The surface that this antibody Fv covers on its target, a bacterial two-component response regulator, is a largely nonpolar patch formed by helices and neighbouring loops, with a strand along one side and charged residues around the rim. All structures and effects described here come from a structure prediction model rather than from measurement, and real binding may differ.

Target sequence: MNQRAAVIAVVDDDPQVLESLQELLESAGFTPRTFSSGAAFLAVGLSEVDVLITDIGMPDMDGFELQACVEEKHPHISIFLISGRHEKSDRKSSRTEKILRKPFDGHALLESIRRTLATHH

Starting design: VH: QVQLQQSGPRLVRPSQTLSLTCAISGDSITAKDVAYSWIRQSPSRGLEWLGRTYLYNSPSNDYAVSVKSRITVNPDTSRNQFTLQLNSVTPEDTALYYCARFEFGTPSSSRTYWGQGTLVTVSS VL: QSALTQPASVSGSPGQSITISCTGTSSDLVLILLLTWYQQHPDKAPKVLLYYASSRASGVSSRFSGSKSGNTASLTISGLQAEDQADYHCSSLLDDTYDVFGGGTKLTVL

In silico complex, binder last:
Amino acid sequence: MNQRAAVIAVVDDDPQVLESLQELLESAGFTPRTFSSGAAFLAVGLSEVDVLITDIGMPDMDGFELQACVEEKHPHISIFLISGRHEKSDRKSSRTEKILRKPFDGHALLESIRRTLATHH
Amino acid sequence: QVQLQQSGPRLVRPSQTLSLTCAISGDSITAKDVAYSWIRQSPSRGLEWLGRTYLYNSPSNDYAVSVKSRITVNPDTSRNQFTLQLNSVTPEDTALYYCARFEFGTPSSSRTYWGQGTLVTVSS
Amino acid sequence: QSALTQPASVSGSPGQSITISCTGTSSDLVLILLLTWYQQHPDKAPKVLLYYASSRASGVSSRFSGSKSGNTASLTISGLQAEDQADYHCSSLLDDTYDVFGGGTKLTVL
């Protein structure tokens, strides 16, 4: 079994969300890396990432566009999308298990991450 | 508000090392989601990205393949500046050199800054 | 051999619309999604016009617009004015690790 802490990238344009998720992930034993945009993640954040958590409703590059870029060249990264109240999160209904709707419980997020990581090993 | 001030020689002889400095004010070289780059421009090559430094969280330097064997970008966090060193220059390295601040993602015109430019001639 | 290809020159008369293309070498989504357009007047540093291919930078006239289709981004300048005579550059990320510029396009206003 791989015993290193999983690296969890978080992309959200709201710095309060980034700070909250960083604290949550650290408390659960993960290694968080936070980015304020999809462009920042794509430019400097791809190294050794196991899981990507991204907000869908970001200006300019949305979470679905980021997902497409990552899946094209880095299919080993598992991706979770976070949707807000006003977003059309049903665009890919077959992927509902990887979309977390706001407001979401931090415990539910951690359980989903652990479940995903367990299937990798 | 962010200002990039360049300094360095305007004439360098072939085979020597070209060294330029970019001093940053109004922002930190360690700023999140920002990279500091060197770019050059010549009539024959247009704009050519040379390399960058990114110091937040997981520091990295990245260099263009065409110059990777000769280039070093050195950040200096204590002086809030970064330098370009390009070794073994030839007349083909004659260009207008810029340093620039690129914010990833949502760069507005007020948050994307270029230095004033330094025309460097490589000649005997 | 840039990963982004632009026409060397384009021209138009005052009041007309012109379009400048920037084409990536492949279907790389990053090249087009993160594409930035710059305007550069003589003896000045480049200035951002559009980012993410079509989002206008603060203070940029609505006469400048961008679009993308497949692996090509386009900059359109409507109501062409003499002051629009400049060089235009596209730029993006290549292979997730470094920036690339197109060859540049010289716009002449006739």

Binder residues carry the prefix H: (heavy chain) or L: (light chain), and residues without a prefix belong to the target. Numbering is sequential along each chain and follows no antibody scheme. At the start, the heavy chain lies against Thr34, Ser36, Ala40, Ala43 and Val44, while the light chain reaches from Ala39 and Leu42 across Asp60 and Met61 to Cys69 and Lys73. Each trial makes one edit to the baseline, the best design so far, and is compared with it.

In trial 1, H:F104Y in CDR-H3 increases predicted affinity. Tyrosine rests on Ala40, Ala43 and Val44 as phenylalanine does, and its backbone adds a hydrogen bond to Ser37. That bond may outweigh the loss of an H:Lys32 hydrogen bond to Thr34 and of the L:Leu29 contact with Cys69, although the new hydroxyl has no evident partner. The edit joins the baseline.

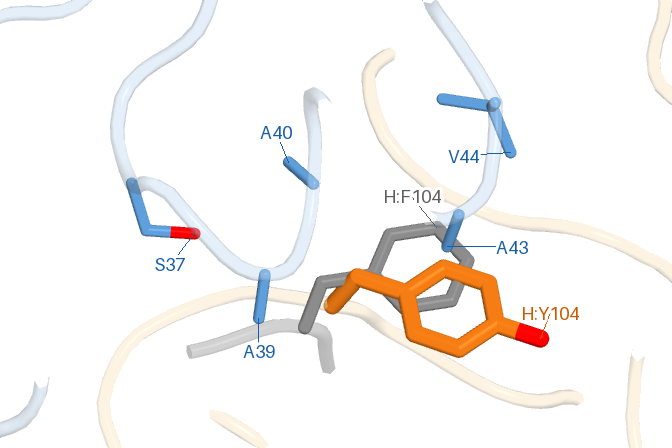
H:F104Y beside Ser37, Ala40, Ala43 and Val44, with the old side chain in gray, the new one in orange and target residues in blue. These views use one predicted model apiece and draw its polar contacts as dashes; the text follows the consensus of the predictions, so the two can differ.

Trial 2, H:D33Y in CDR-H1, leaves computed binding about the same. Aspartate hydrogen-bonds to Ser36 and touches Ala40. Tyrosine bonds instead to the backbone of Thr34 and Ser36 and spreads over Phe35 as well, while H:Lys32 loses its bond to the Thr34 backbone. The exchange appears even, and aspartate stays.

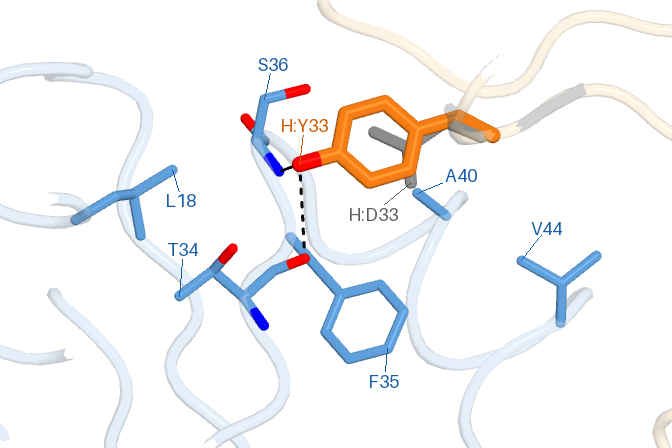
H:D33Y with Thr34, Phe35, Ser36 and Ala40.

With L:L34H in CDR-L1, trial 3, predicted affinity decreases sharply. Leucine sits among the nonpolar side chains of Ala39, Leu42 and Met61. The histidine variant cannot be placed reliably on the target, so its contacts are unknown, but a flat, polar ring is plausibly a poor substitute for a branched hydrocarbon here. Leucine is retained.

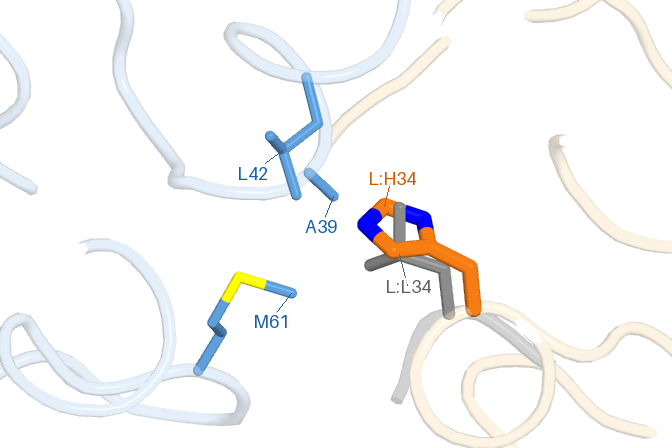
L:L34H with Ala39, Leu42 and Met61.

Trial 4 makes L:S27N in CDR-L1, and predicted affinity is essentially unchanged. Serine and asparagine both only graze Glu72, so this swap of small polar residues probably lies too far out to matter. The baseline stands.

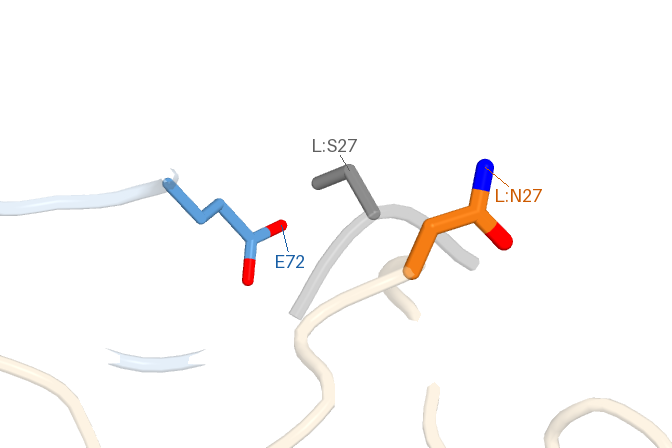
L:S27N next to Glu72.

In trial 5, H:P107G in CDR-H3, computed binding goes up. Proline leans against Asp60, whereas glycine forms a backbone hydrogen bond to it. Glycine has the amide hydrogen that proline lacks and allows more backbone conformations, either of which may help the loop engage this acidic residue. The H:Lys32 bond to Thr34 and the L:Leu29 contact with Cys69 also return, and the edit is carried forward.

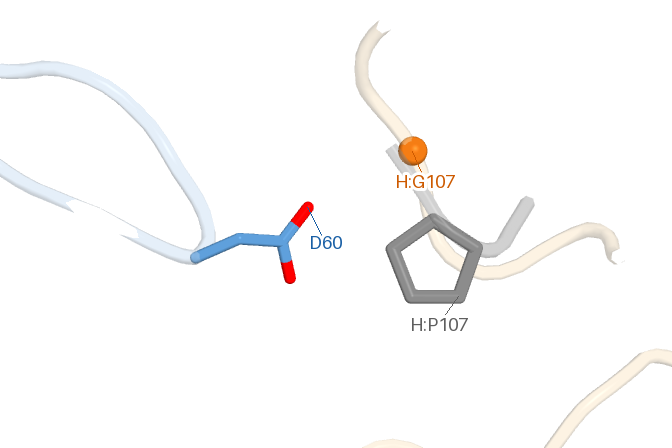
H:P107G at Asp60, with the old binder laid onto the new pose.

Trial 6 introduces L:D96F in CDR-L3, and predicted affinity decreases. Aspartate touches Leu46 and hydrogen-bonds to His74. Phenylalanine contacts both, along with Leu42 and Lys73, but cannot form the bond. Near Lys73 and His74, an acidic group seems to be worth more than wider nonpolar contact, and the edit is dropped.

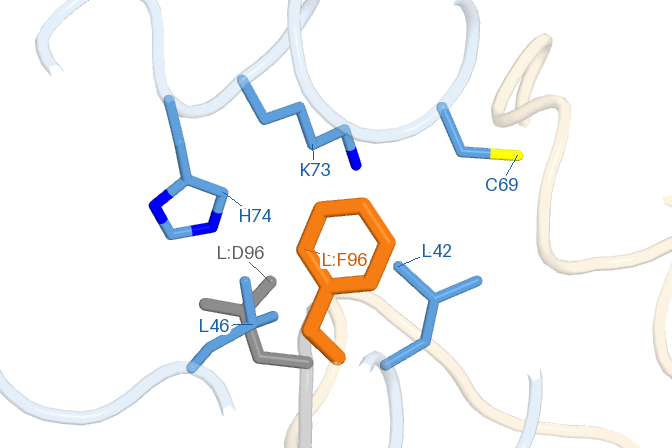
L:D96F among Leu42, Leu46, Lys73 and His74.

After L:L34F in CDR-L1, trial 7, computed binding goes down steeply. Phenylalanine meets the same Ala39, Leu42 and Met61 as leucine, and the only loss is a hydrogen bond from the L:Leu29 backbone to Glu72, so the contacts hardly explain the size of the drop. Together with the histidine result, it suggests a site that needs the shape of leucine as well as its hydrophobicity. Leucine remains.

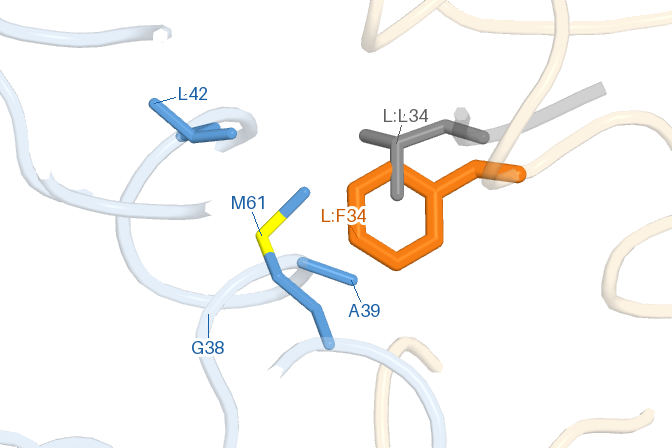
L:L34F with Gly38, Ala39, Leu42 and Met61.

In trial 8, H:D33F in CDR-H1 decreases predicted affinity. The ring lies on Phe35 and Ala40 but gives up aspartate's hydrogen bonds to Ser36, and the bonds from H:Lys32 to Thr34 and from H:Gly107 to Asp60 disappear too. Since tyrosine is tolerated on an earlier baseline, the likely fault is the missing polar group rather than ring size. Aspartate is kept.

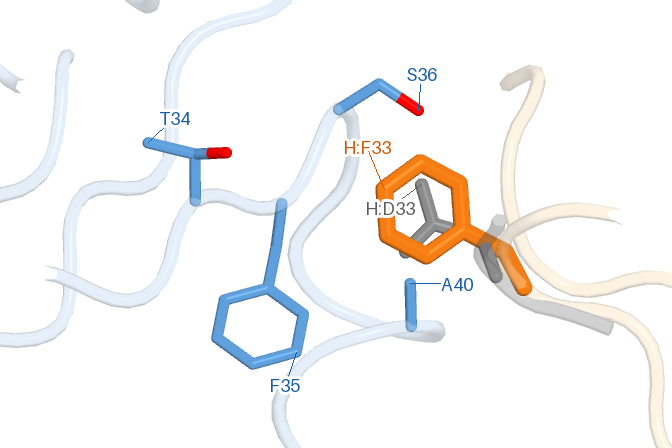
H:D33F beside Thr34, Phe35, Ser36 and Ala40.

Trial 9, L:L93D in CDR-L3, brings a large decrease in predicted affinity. Leucine covers Leu42 and Ala43, while aspartate finds no lasting contact. H:Tyr104 also leaves Val44, and L:Leu29 loses its bond to Glu72. A carboxylate facing this nonpolar helix would probably shed water without gaining a partner. The edit is discarded.

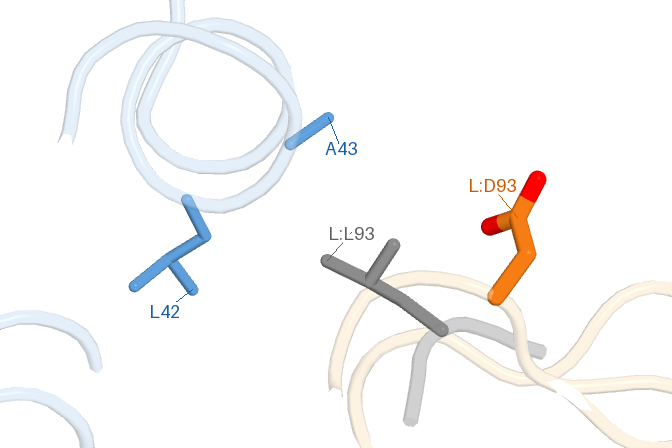
L:L93D opposite Leu42 and Ala43.

With L:V30F in CDR-L1, trial 10, computed binding goes down. Valine touches Cys69, and phenylalanine extends further to Leu42 and Lys73, but H:Tyr104 loses contact with Val44. The bulkier side chain may shift how the whole Fv sits, so that local gains cost fit elsewhere. The baseline keeps valine.

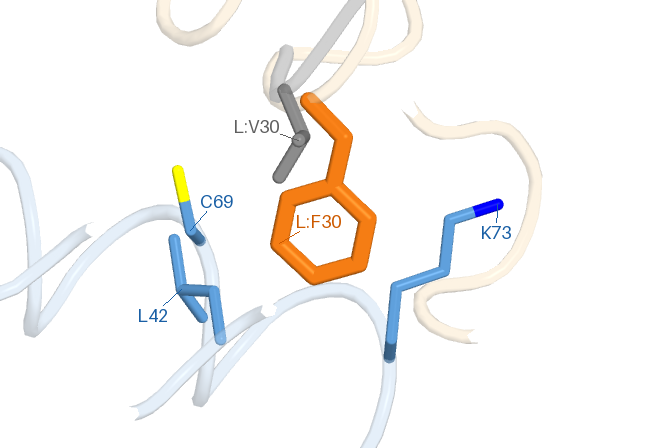
L:V30F with Leu42, Cys69 and Lys73.

Trial 11 makes H:K32S in CDR-H1, and computed binding holds roughly steady. Lysine's hydrogen bonds to Thr34 vanish, the short serine makes no stable contact, and H:Tyr56 comes to rest on Phe35. Either those bonds contribute little or the new contact offsets them. The edit is not adopted.

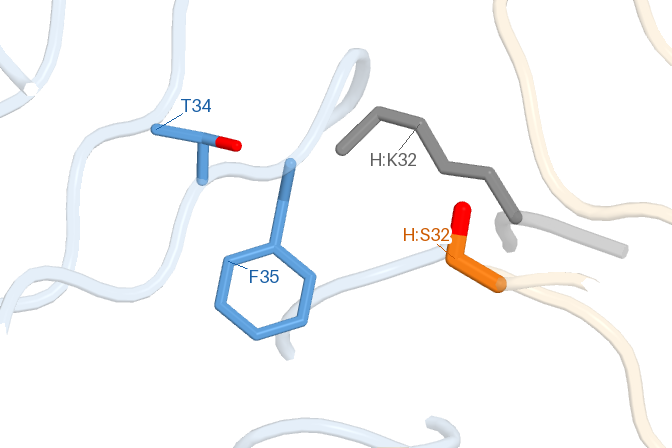
H:K32S near Thr34 and Phe35.

In trial 12, H:R52N in CDR-H2, predicted affinity decreases. Arginine hydrogen-bonds to the backbone of Ala43, which asparagine is presumably too short to reach. H:Tyr104 exchanges Val44 for Ala39 and H:Lys32 picks up Phe35, apparently without making up the loss. Arginine stays.

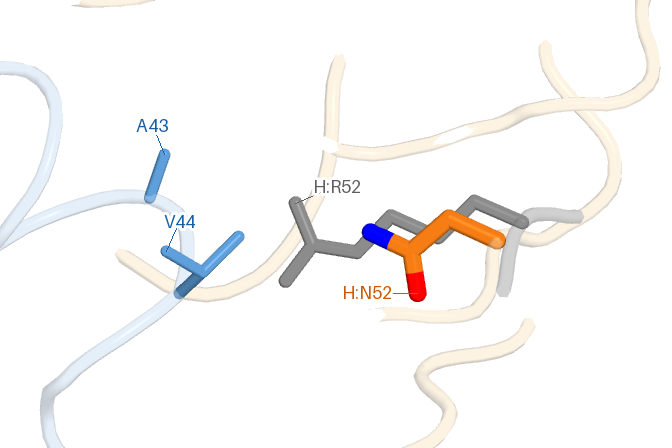
H:R52N with Ala43 and Val44.

Trial 13 brings L:L29Y into CDR-L1, and computed binding goes down. Tyrosine keeps the contacts with Ala68 and Cys69 and the backbone hydrogen bond to Glu72, but no longer lies against Glu72, while H:Tyr104 gains Ala39. These modest changes explain little, though leucine may follow the helix surface better than a rigid ring. The edit is set aside.

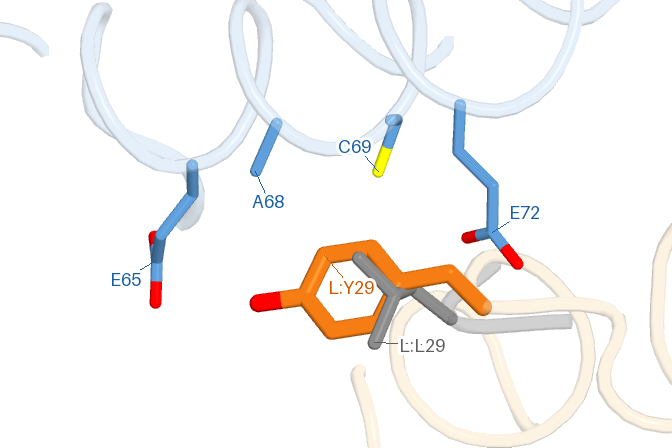
L:L29Y alongside Glu65, Ala68, Cys69 and Glu72.

H:N57Q in CDR-H2, trial 14, has no clear effect on predicted affinity. Both amides touch Arg33, and the longer glutamine adds a hydrogen bond to the Thr34 backbone, with H:Ser58 also settling on Arg33. A bond at a strand edge may merely replace one to water. The baseline is unchanged.

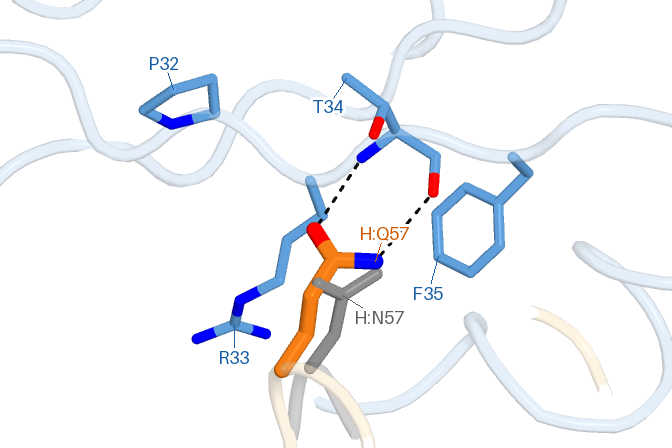
H:N57Q with Pro32, Arg33, Thr34 and Phe35.

In trial 15, H:Y54V in CDR-H2 increases predicted affinity. Valine contacts Val44 just as tyrosine does. Elsewhere, hydrogen bonds from H:Lys32 to Thr34 and from L:Leu29 to Glu72 are lost, as is the H:Asp33 contact with Ala40, so the contacts do not account for the gain. A compact side chain may simply fit more easily against Val44. The edit enters the baseline.

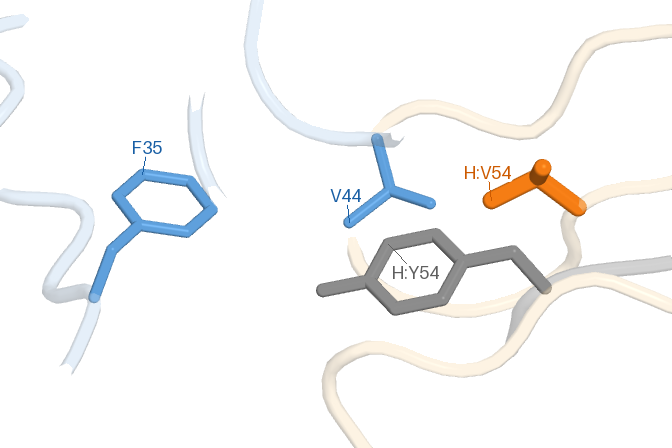
H:Y54V beside Phe35 and Val44.

With H:S58K in CDR-H2, trial 16, computed binding stays about level. Serine only brushes Arg33 and Ser47, whereas lysine forms a salt bridge with Glu48, and H:Asp33 and L:Asp96 recover earlier contacts. An ion pair at the rim is probably screened by water and restrains a flexible side chain, leaving little net benefit. Serine is retained.

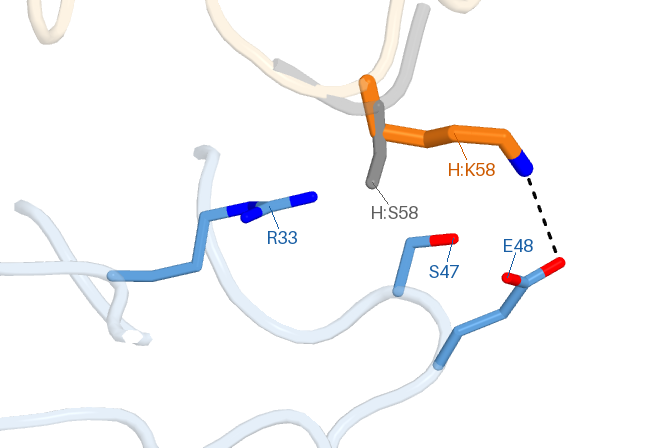
H:S58K with Arg33, Ser47 and Glu48.

Trial 17 makes L:Y52R in CDR-L2, and predicted affinity decreases. Tyrosine spans Ala39 and Asp60, while arginine forms a salt bridge with Asp60 but leaves Ala39. Although H:Asp33 gains contact with Ala40 and L:Asp28 with Lys73, the ring's cover of nonpolar surface seems more valuable than the charge pair. Tyrosine stays.

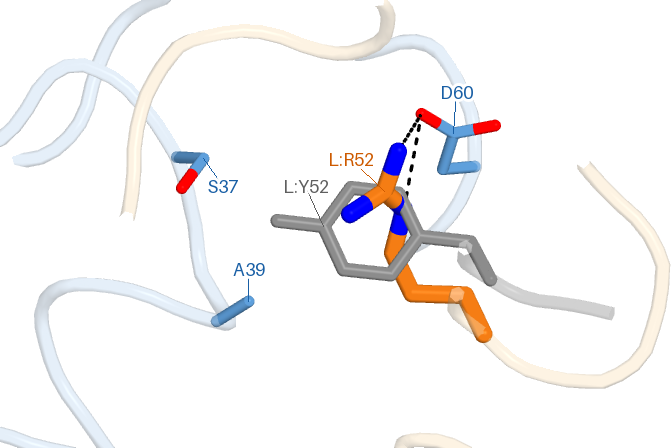
L:Y52R near Ser37, Ala39 and Asp60.

The best design of the series is that of trial 15, which combines H:F104Y, H:P107G and H:Y54V. Its predicted affinity is far higher than that of the starting design, and its interface is modelled with confidence.

Final design: VH: QVQLQQSGPRLVRPSQTLSLTCAISGDSITAKDVAYSWIRQSPSRGLEWLGRTVLYNSPSNDYAVSVKSRITVNPDTSRNQFTLQLNSVTPEDTALYYCARFEYGTGSSSRTYWGQGTLVTVSS VL: QSALTQPASVSGSPGQSITISCTGTSSDLVLILLLTWYQQHPDKAPKVLLYYASSRASGVSSRFSGSKSGNTASLTISGLQAEDQADYHCSSLLDDTYDVFGGGTKLTVL

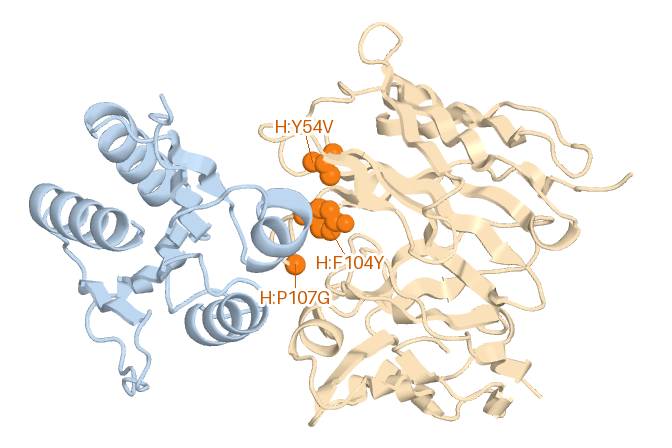
The final complex, with the target in pale blue, the binder in pale orange and the side chains that differ from the start as orange spheres.

Against this target, the predictions favor closely fitting aliphatic side chains over the nonpolar centre. L:Leu34, on Ala39, Leu42 and Met61, and L:Leu93, on Leu42 and Ala43, are the most sensitive positions tried. L:Leu29, L:Val30 and H:Val54 each fare better than the aromatic alternative. Rings are favored at H:Tyr104, across Ala40, Ala43 and Val44, and at L:Tyr52, between Ala39 and Asp60. L:Leu33 on Met61, L:Ser55 on Asp60 and L:Asp95 on Lys73 also belong to the interface, but their contributions are untested.

Around that centre, the predictions favor the long reach of H:Arg52 to the Ala43 backbone and the freedom of H:Gly107 to bond with Asp60. They also prefer side chains able to hydrogen-bond at H:Asp33 and L:Asp96, although neither holds a steady contact in the final model. H:Lys32, H:Asn57, H:Ser58 and L:Ser27 accept the polar replacements tried without clear gain. The changes to avoid are rings in place of the light chain's aliphatic contacts, charge in place of nonpolar packing, and phenylalanine in place of a hydrogen-bonding aspartate, even where the new side chain touches more of the target.